# Fitting a minibinder to Lon protease

How does a small protein hold on to a surface that is both greasy and charged? Burying hydrocarbon is usually favorable, but every polar group buried with it gives up water and needs a new partner. Our target, a sequence from the ATP-dependent Lon protease of Paracoccus, poses this problem with aromatic and aliphatic side chains interspersed with arginines.

Here is the target: MEPHMFDNERFISRATAALAALECGPKPEDLAQAPLAELWIALVKDGTDLPVLWGYVTGHPLLGDRFIRTSPLIGLSREAGWARTFSRWYRLGEPFPIWKAQLATRLEDPIKEIGLLRWGSTGYGAIVDTAFLEAKMANVIALLKNPDAAGS

And here is our starting binder, 89 residues long: MEEEDKKEMRKQIKKIKKIIKKLEKILKKTKDPELRDLIKMYMLYLAGQAGFLDDHIKGKKYPGEQPSSLPKDENAKDFQKVLELVKER

Here is the predicted structure of the unmutated complex.
Amino acid sequence: MEPHMFDNERFISRATAALAALECGPKPEDLAQAPLAELWIALVKDGTDLPVLWGYVTGHPLLGDRFIRTSPLIGLSREAGWARTFSRWYRLGEPFPIWKAQLATRLEDPIKEIGLLRWGSTGYGAIVDTAFLEAKMANVIALLKNPDAAGS
Amino acid sequence: MEEEDKKEMRKQIKKIKKIIKKLEKILKKTKDPELRDLIKMYMLYLAGQAGFLDDHIKGKKYPGEQPSSLPKDENAKDFQKVLELVKER
Repeated sequence: MEPHMFDNERFISRATAALAALECGPKPEDLAQAPLAELWIALVKDGTDLPVLWGYVTGHPLLGDRFIRTSPLIGLSREAGWARTFSRWYRLGEPFPIWKAQLATRLEDPIKEIGLLRWGSTGYGAIVDTAFLEAKMANVIALLKNPDAAGS
Repeated sequence: MEEEDKKEMRKQIKKIKKIIKKLEKILKKTKDPELRDLIKMYMLYLAGQAGFLDDHIKGKKYPGEQPSSLPKDENAKDFQKVLELVKER
């Protein structure tokens, strides 16, 4: 069932507030209170062009400590160690590709099967290219600034 | 969701369980703290992927941010052990 227009309005309102926050940048207090995402990777669901984070999150105010797929991602800085979704700031630990690469240098047999796990059966694609992720986030931002352009 | 896609996702969960069991055996023999951490975090990631797959098999959808459950089948204890190992980091 498609969301009601009221649900879409809440979604857009949150996304607009997130964009304003991103334009100001995170304050130290924002990051001190932010949950930490580790083993993270960016994903995009087929057909939506909305990137999200997937990762192990600690300190989430509503969901606790667990793997979480975030709301859409609109900002990410590896250098500064943060991400911004429609919902909140996240602090970033090491992404999954780093852990995978480190482990691959130490273990032979189990690591050969790492590439057998495919996101595609779920309808998601993994985003490992920084430029591709930045382009997807820029698209989301552009749509938030001009929502009529999304109408096909 | 097509039944063929669900069948493939169940195959992936089975492969994940086997890999986690191999890693658990390796972990028991591993003394290097850095390597132990790498193994634990990879096991955690694999358990998370199994939960993500299980959610999709069951057709779960949530608005906003969504937690991933661990599988609740008869082998759920294997995935729960991984969470316990991470808490000891």

Every verdict on binding is a prediction from a modelled interface, with structures and outcomes alike computed rather than measured.

The binder's first helix runs past target P110, E113 and S121. Its second helix lies against the target's helical F96, W99 and L103 and reaches the strand residue W54. A binder loop then pairs with the target backbone at F67 and R69. We compare each variant with the best design so far, the incumbent.

## The loop and the second helix

We begin with Q66E in the binder's loop, and predicted affinity increases over the starting design. Both residues make a backbone hydrogen bond with target R69, though the glutamine's packing against it disappears. An acid beside an arginine is plausibly favorable, but this model shows no salt bridge. Contacts also shift elsewhere, with binder I19 reaching target I111 and L117, so the cause is uncertain. Q66E is carried forward.

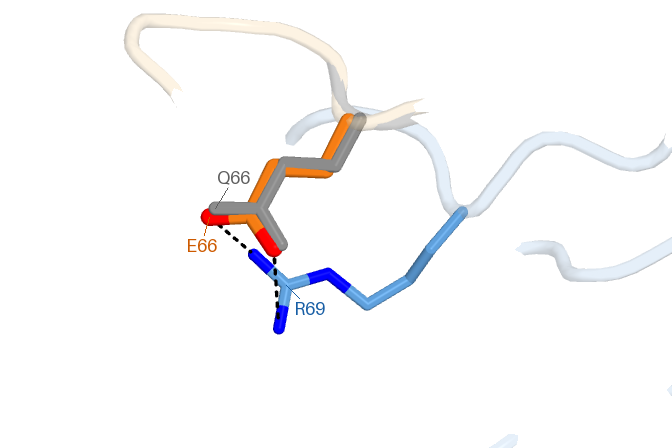
Q66E beside target R69, with the old side chain in gray, the new one in orange and target residues in blue. Here and below, any dashes link polar atoms that lie close in one sampled model; the description keeps to bonds found in a majority of the models.

Next is L38F, in the second helix, and its modelled grip is looser than before. Leucine rests against target W99, Q102 and L103. Phenylalanine keeps W99 and Q102 but trades L103 for R106. The rigid ring may be a poor shape for this patch, and we keep leucine.

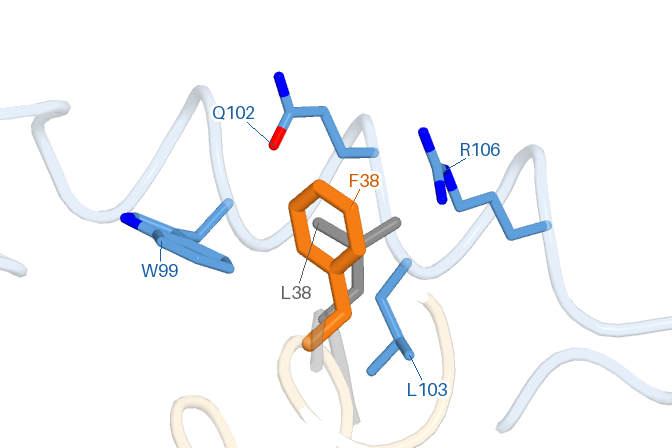
L38F with target W99, Q102, L103 and R106.

For E65F, back in the loop, the computed call is a large loss. The glutamate hydrogen-bonds to target H60 and Y90 and forms a salt bridge with R88. Phenylalanine can do none of this and simply leans on target R69 and T70. Losing that polar network is the likely cost, and E65 stays.

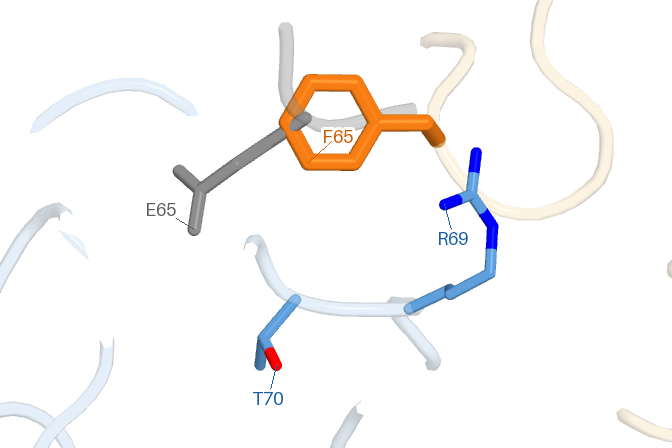
E65F with target R69 and T70, the old binder laid onto the new pose.

## The second helix and its neighbors

Now take Y45L in the second helix together with E66S in the loop. We have reason to expect weaker binding. Leucine still touches target L39, W54 and F96, as tyrosine does, and serine keeps the backbone bond to target R69. A smaller side chain may fill the aromatic pocket less well, or the missing charge may matter. We cannot separate the two, and neither mutation is kept.

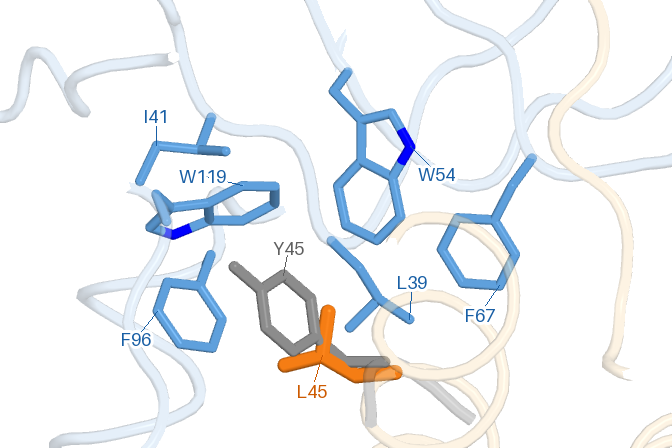
Y45L among target L39, I41, W54, F67, F96 and W119.

With E34Q and H56Q on the binder, predicted affinity falls sharply. E34 forms a salt bridge with target R106, which the neutral glutamine only grazes. At position 56, packing against target T122 gives way to a hydrogen bond with its backbone. The broken bridge is a reasonable suspect, but binder E8 and M9 also lose touch with target S121, and neither mutation is tested alone. The incumbent stands.

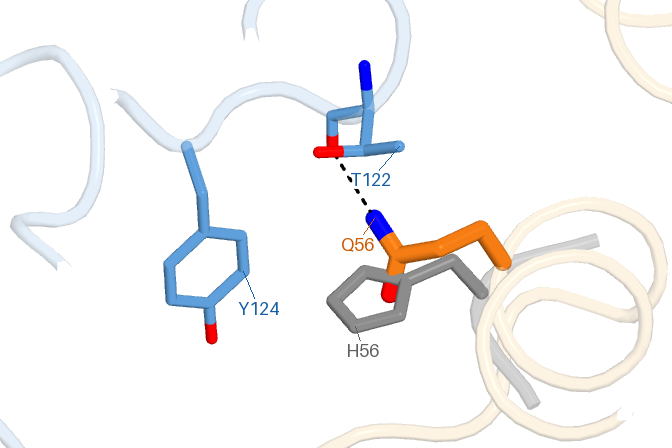
H56Q near target T122 and Y124.

The next variant combines K15S, in the first helix, with Y45F, and its predicted grip is about as tight as before. Lysine only brushes target L116 and L117, and serine makes no lasting contact. Phenylalanine retains tyrosine's partners and adds target W119. The tyrosine hydroxyl therefore looks dispensable, unless the two mutations offset each other. Neither is adopted.

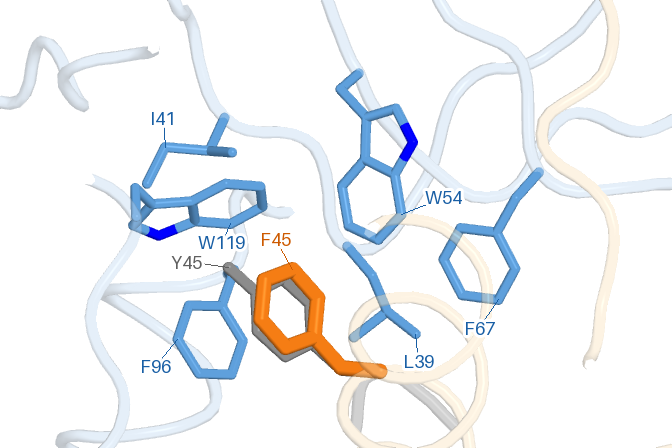
Y45F among target L39, I41, W54, F67, F96 and W119.

For L38I, the modelled call is a gain. Isoleucine meets the same target residues as leucine, W99, Q102 and L103, so the contacts do not explain the difference. Its branch sits closer to the backbone and may fit more snugly here than either leucine or the bulkier phenylalanine. L38I joins Q66E in the incumbent.

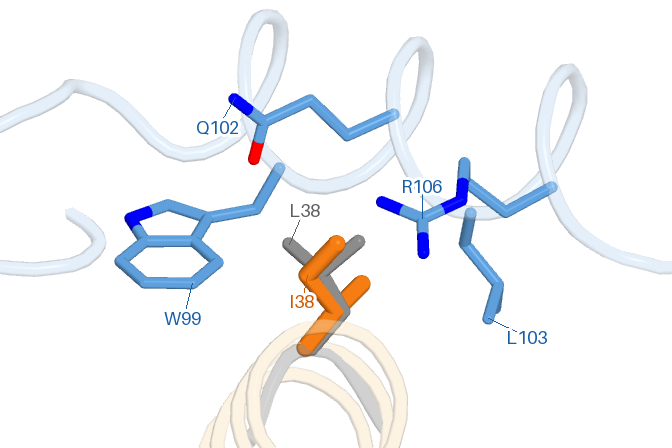
L38I with target W99, Q102, L103 and R106.

## The loop beside the target's arginines

We can expect P67R to leave binding about where it is. The binder's proline nestles against target L63 and R66. Arginine loses L63 and keeps R66, bringing two positive charges close together. That sounds costly, but a long, flexible side chain may let water screen the repulsion. Proline stays.

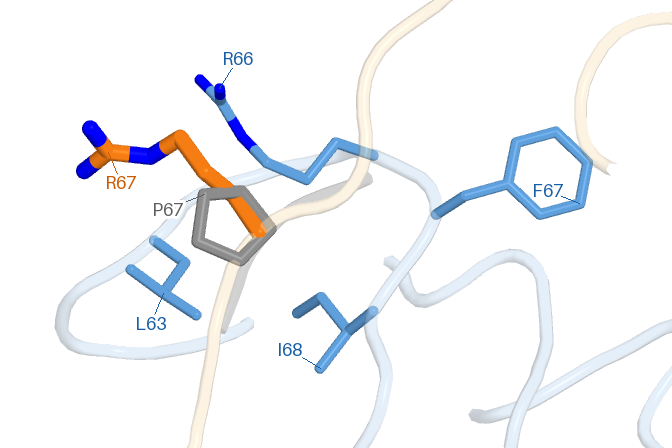
P67R beside target L63, R66, F67 and I68.

With E66L, computed affinity decreases. In the current incumbent's model, binder E66 does form a salt bridge with target R69. Leucine preserves the backbone bond and the packing but cannot pair with the charge. That may contribute, although the bridge between binder K22 and target E113 also disappears. We keep glutamate.

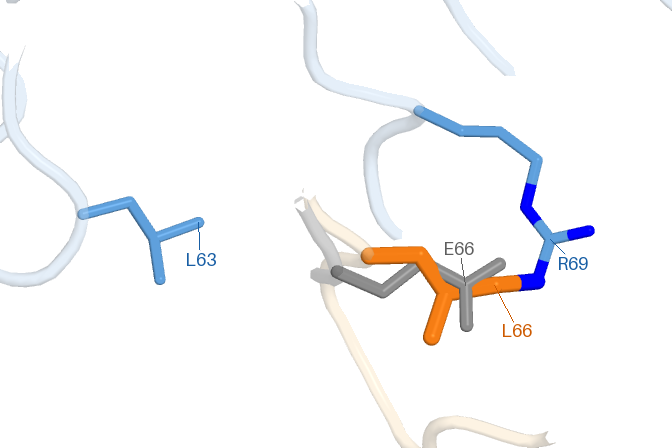
E66L beside target L63 and R69.

## Across both helices and the loop

L23A shortens a side chain in the first helix, and the predicted grip is looser. Leucine lies against target I111, which alanine hardly reaches. Binder I19 also loses target E113 and L117. Leucine's bulk probably helps seat this helix, and it is retained.

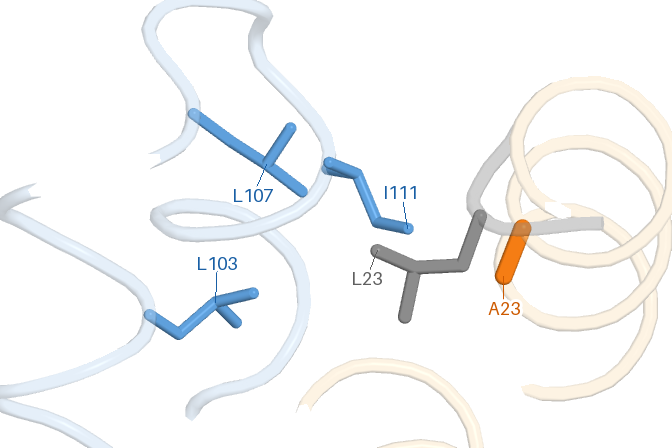
L23A near target L103, L107 and I111.

For E65Y, the predicted call is a heavy loss. Here the glutamate hydrogen-bonds to target H60, T85 and Y90 and pairs with R88. Tyrosine gives all of that up for glancing contact with target L63, I68 and R69. Together with E65F, this suggests that the site needs a compact, charged hydrogen-bond acceptor, and that a ring cannot substitute even with a hydroxyl. E65 remains.

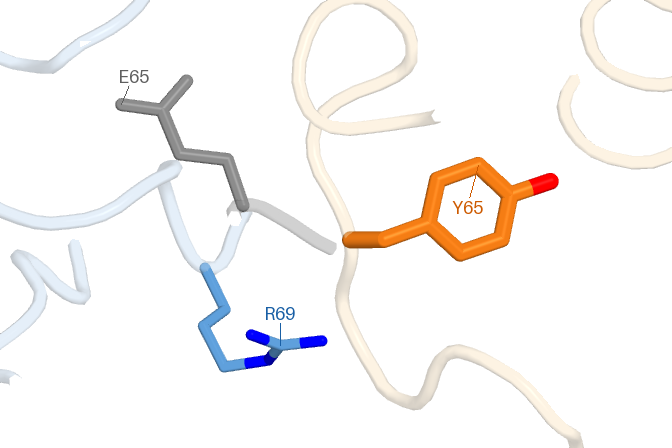
E65Y near target R69, the old binder laid onto the new pose.

With L46Q, in the second helix, we expect much weaker binding. Leucine only skims target L117, and glutamine holds no stable contact, so direct interactions explain little. But binder E8, Q12 and I19 all lose target contacts. Perhaps leucine supports the binder's own helix packing, which a polar amide would disturb. We leave it in place.

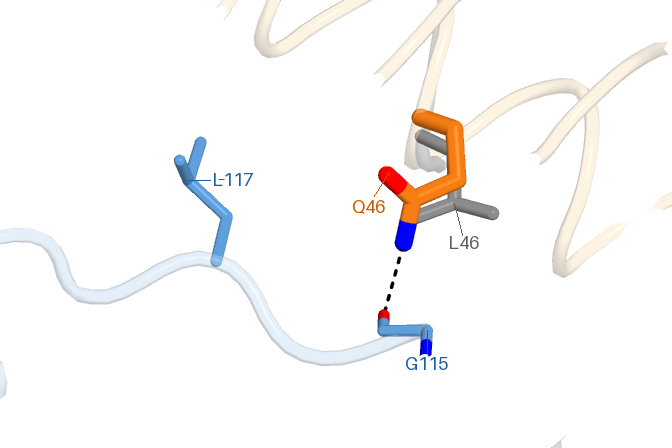
L46Q near target G115 and L117.

Now we pair Y42V in the second helix with the loop mutation K72Y, and predicted affinity increases. Tyrosine 42 touches target F96, K100, L103 and I114, while valine touches F96, W99 and L103. Meanwhile binder L46 reaches target I114, and binder L23 moves from target I111 to P110. The smaller residue may let the helices settle differently. Position 72 has no persistent target contact in either form, but it could act indirectly, so the credit belongs to the pair. Both enter the incumbent.

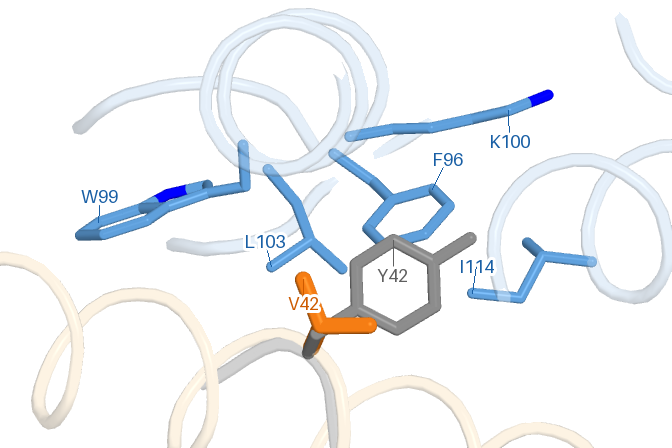
Y42V among target F96, W99, K100, L103 and I114.

## The target's strands and the interface rim

F52Y in the second helix comes with R89L at the binder's C-terminus. The predicted grip is far looser, and the model cannot place this variant reliably. In the incumbent, F52 is surrounded by target L43, W54, R69, W119, T122 and Y124, whereas binder R89 only grazes target E38 and W99. An extra hydroxyl in that crowded pocket could be the trouble, but we have neither trustworthy new contacts nor a single mutation to check. Both are dropped.

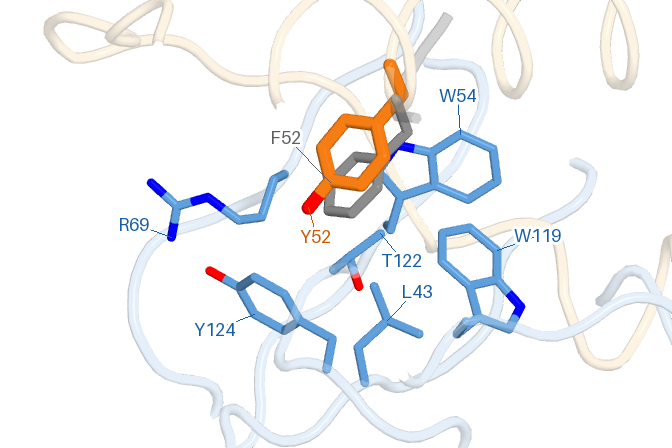
F52Y with target L43, W54, R69, W119, T122 and Y124, the variant laid onto the earlier design's pose.

For E66Y, the computed call is essentially no change. Tyrosine keeps the backbone bond to target R69 and replaces the salt bridge with packing. An aromatic ring can lie favorably against arginine, which might compensate in a way leucine cannot. Charge is apparently not essential here, but glutamate stays.

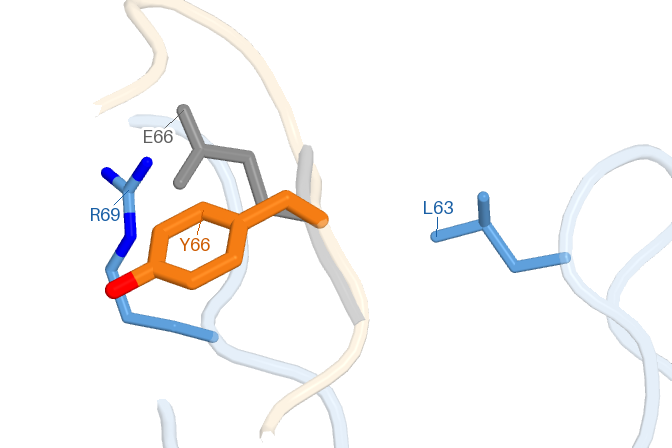
E66Y beside target L63 and R69.

We expect E66D to make binding neither stronger nor weaker. The shorter acid keeps the salt bridge to target R69, although the backbone bond is lost. This position seems to have more than one adequate way to engage the arginine. The incumbent is unchanged.

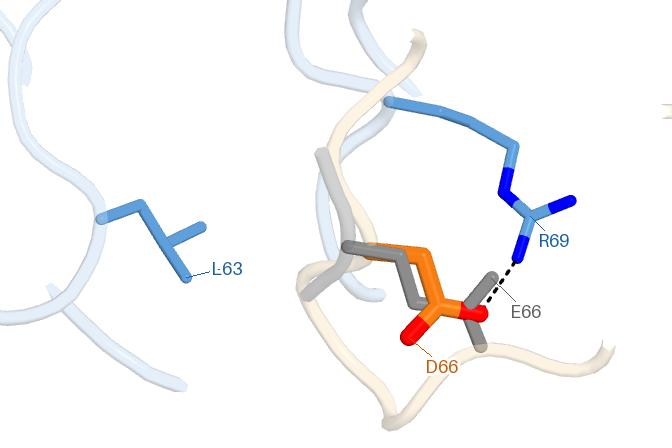
E66D beside target L63 and R69.

With K15E in the first helix, predicted affinity drops steeply. Lysine makes only slight contact with target L117, and glutamate has no steady partner, so those contacts hardly account for it. Nearby, binder M9, Q12 and I19 lose target T122, R118 and E113, respectively. Since serine is tolerated alongside Y45F, the new negative charge may matter more than the missing lysine, perhaps by repelling target E113. Lysine stays.

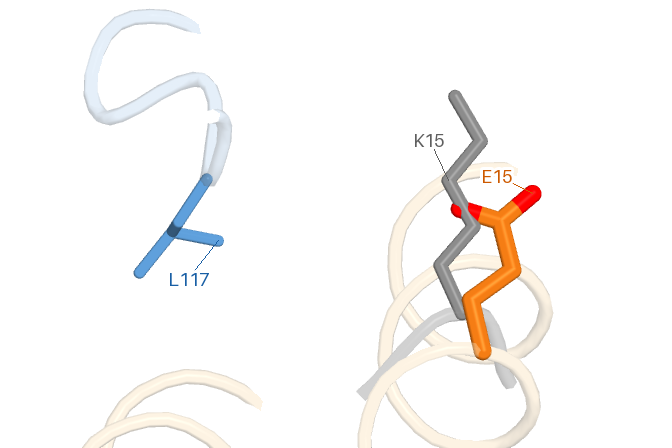
K15E near target L117.

## What this surface asks for

The best design carries Q66E, L38I, Y42V and K72Y. It is predicted to bind far better than the start, with a confidently modelled interface.

Its sequence is: MEEEDKKEMRKQIKKIKKIIKKLEKILKKTKDPELRDIIKMVMLYLAGQAGFLDDHIKGKKYPGEEPSSLPYDENAKDFQKVLELVKER

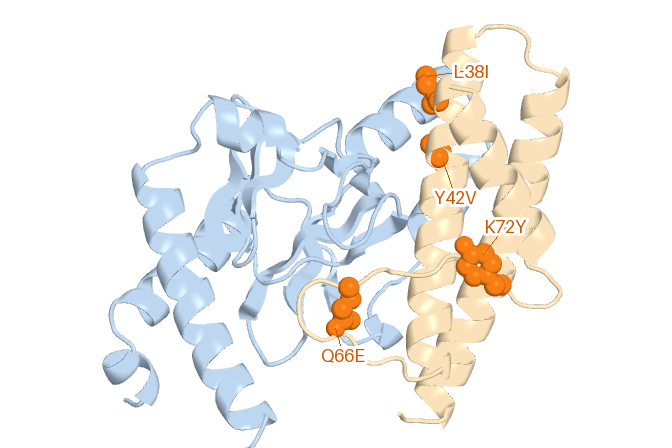
The final complex, with the target in pale blue, the binder in pale orange and side chains that differ from the start as orange spheres.

The predictions favor a well-fitted hydrophobic face on the binder's second helix. Against the target's F96, W99 and L103 patch, that means compact, branched side chains: isoleucine at 38 and valine at 42, the latter tested only with K72Y. They also favor leucines at binder positions 23 and 46. With less certainty, because the mutations come in pairs, they support an aromatic ring at 45 and phenylalanine at 52, both facing target W54.

On the polar side, the predictions favor glutamate at binder position 65, engaging target H60, T85, R88 and Y90. Position 66 does comparably with glutamate, aspartate or tyrosine beside target R69, and an acid at 34 facing target R106 is probably worth keeping.

They argue against rings at binder positions 38 and 65, leucine at 66, alanine at 23, glutamine at 46 and glutamate at 15. Positions 46 and 15 carry a wider caution: a residue that hardly meets the target can still have a large effect on predicted binding.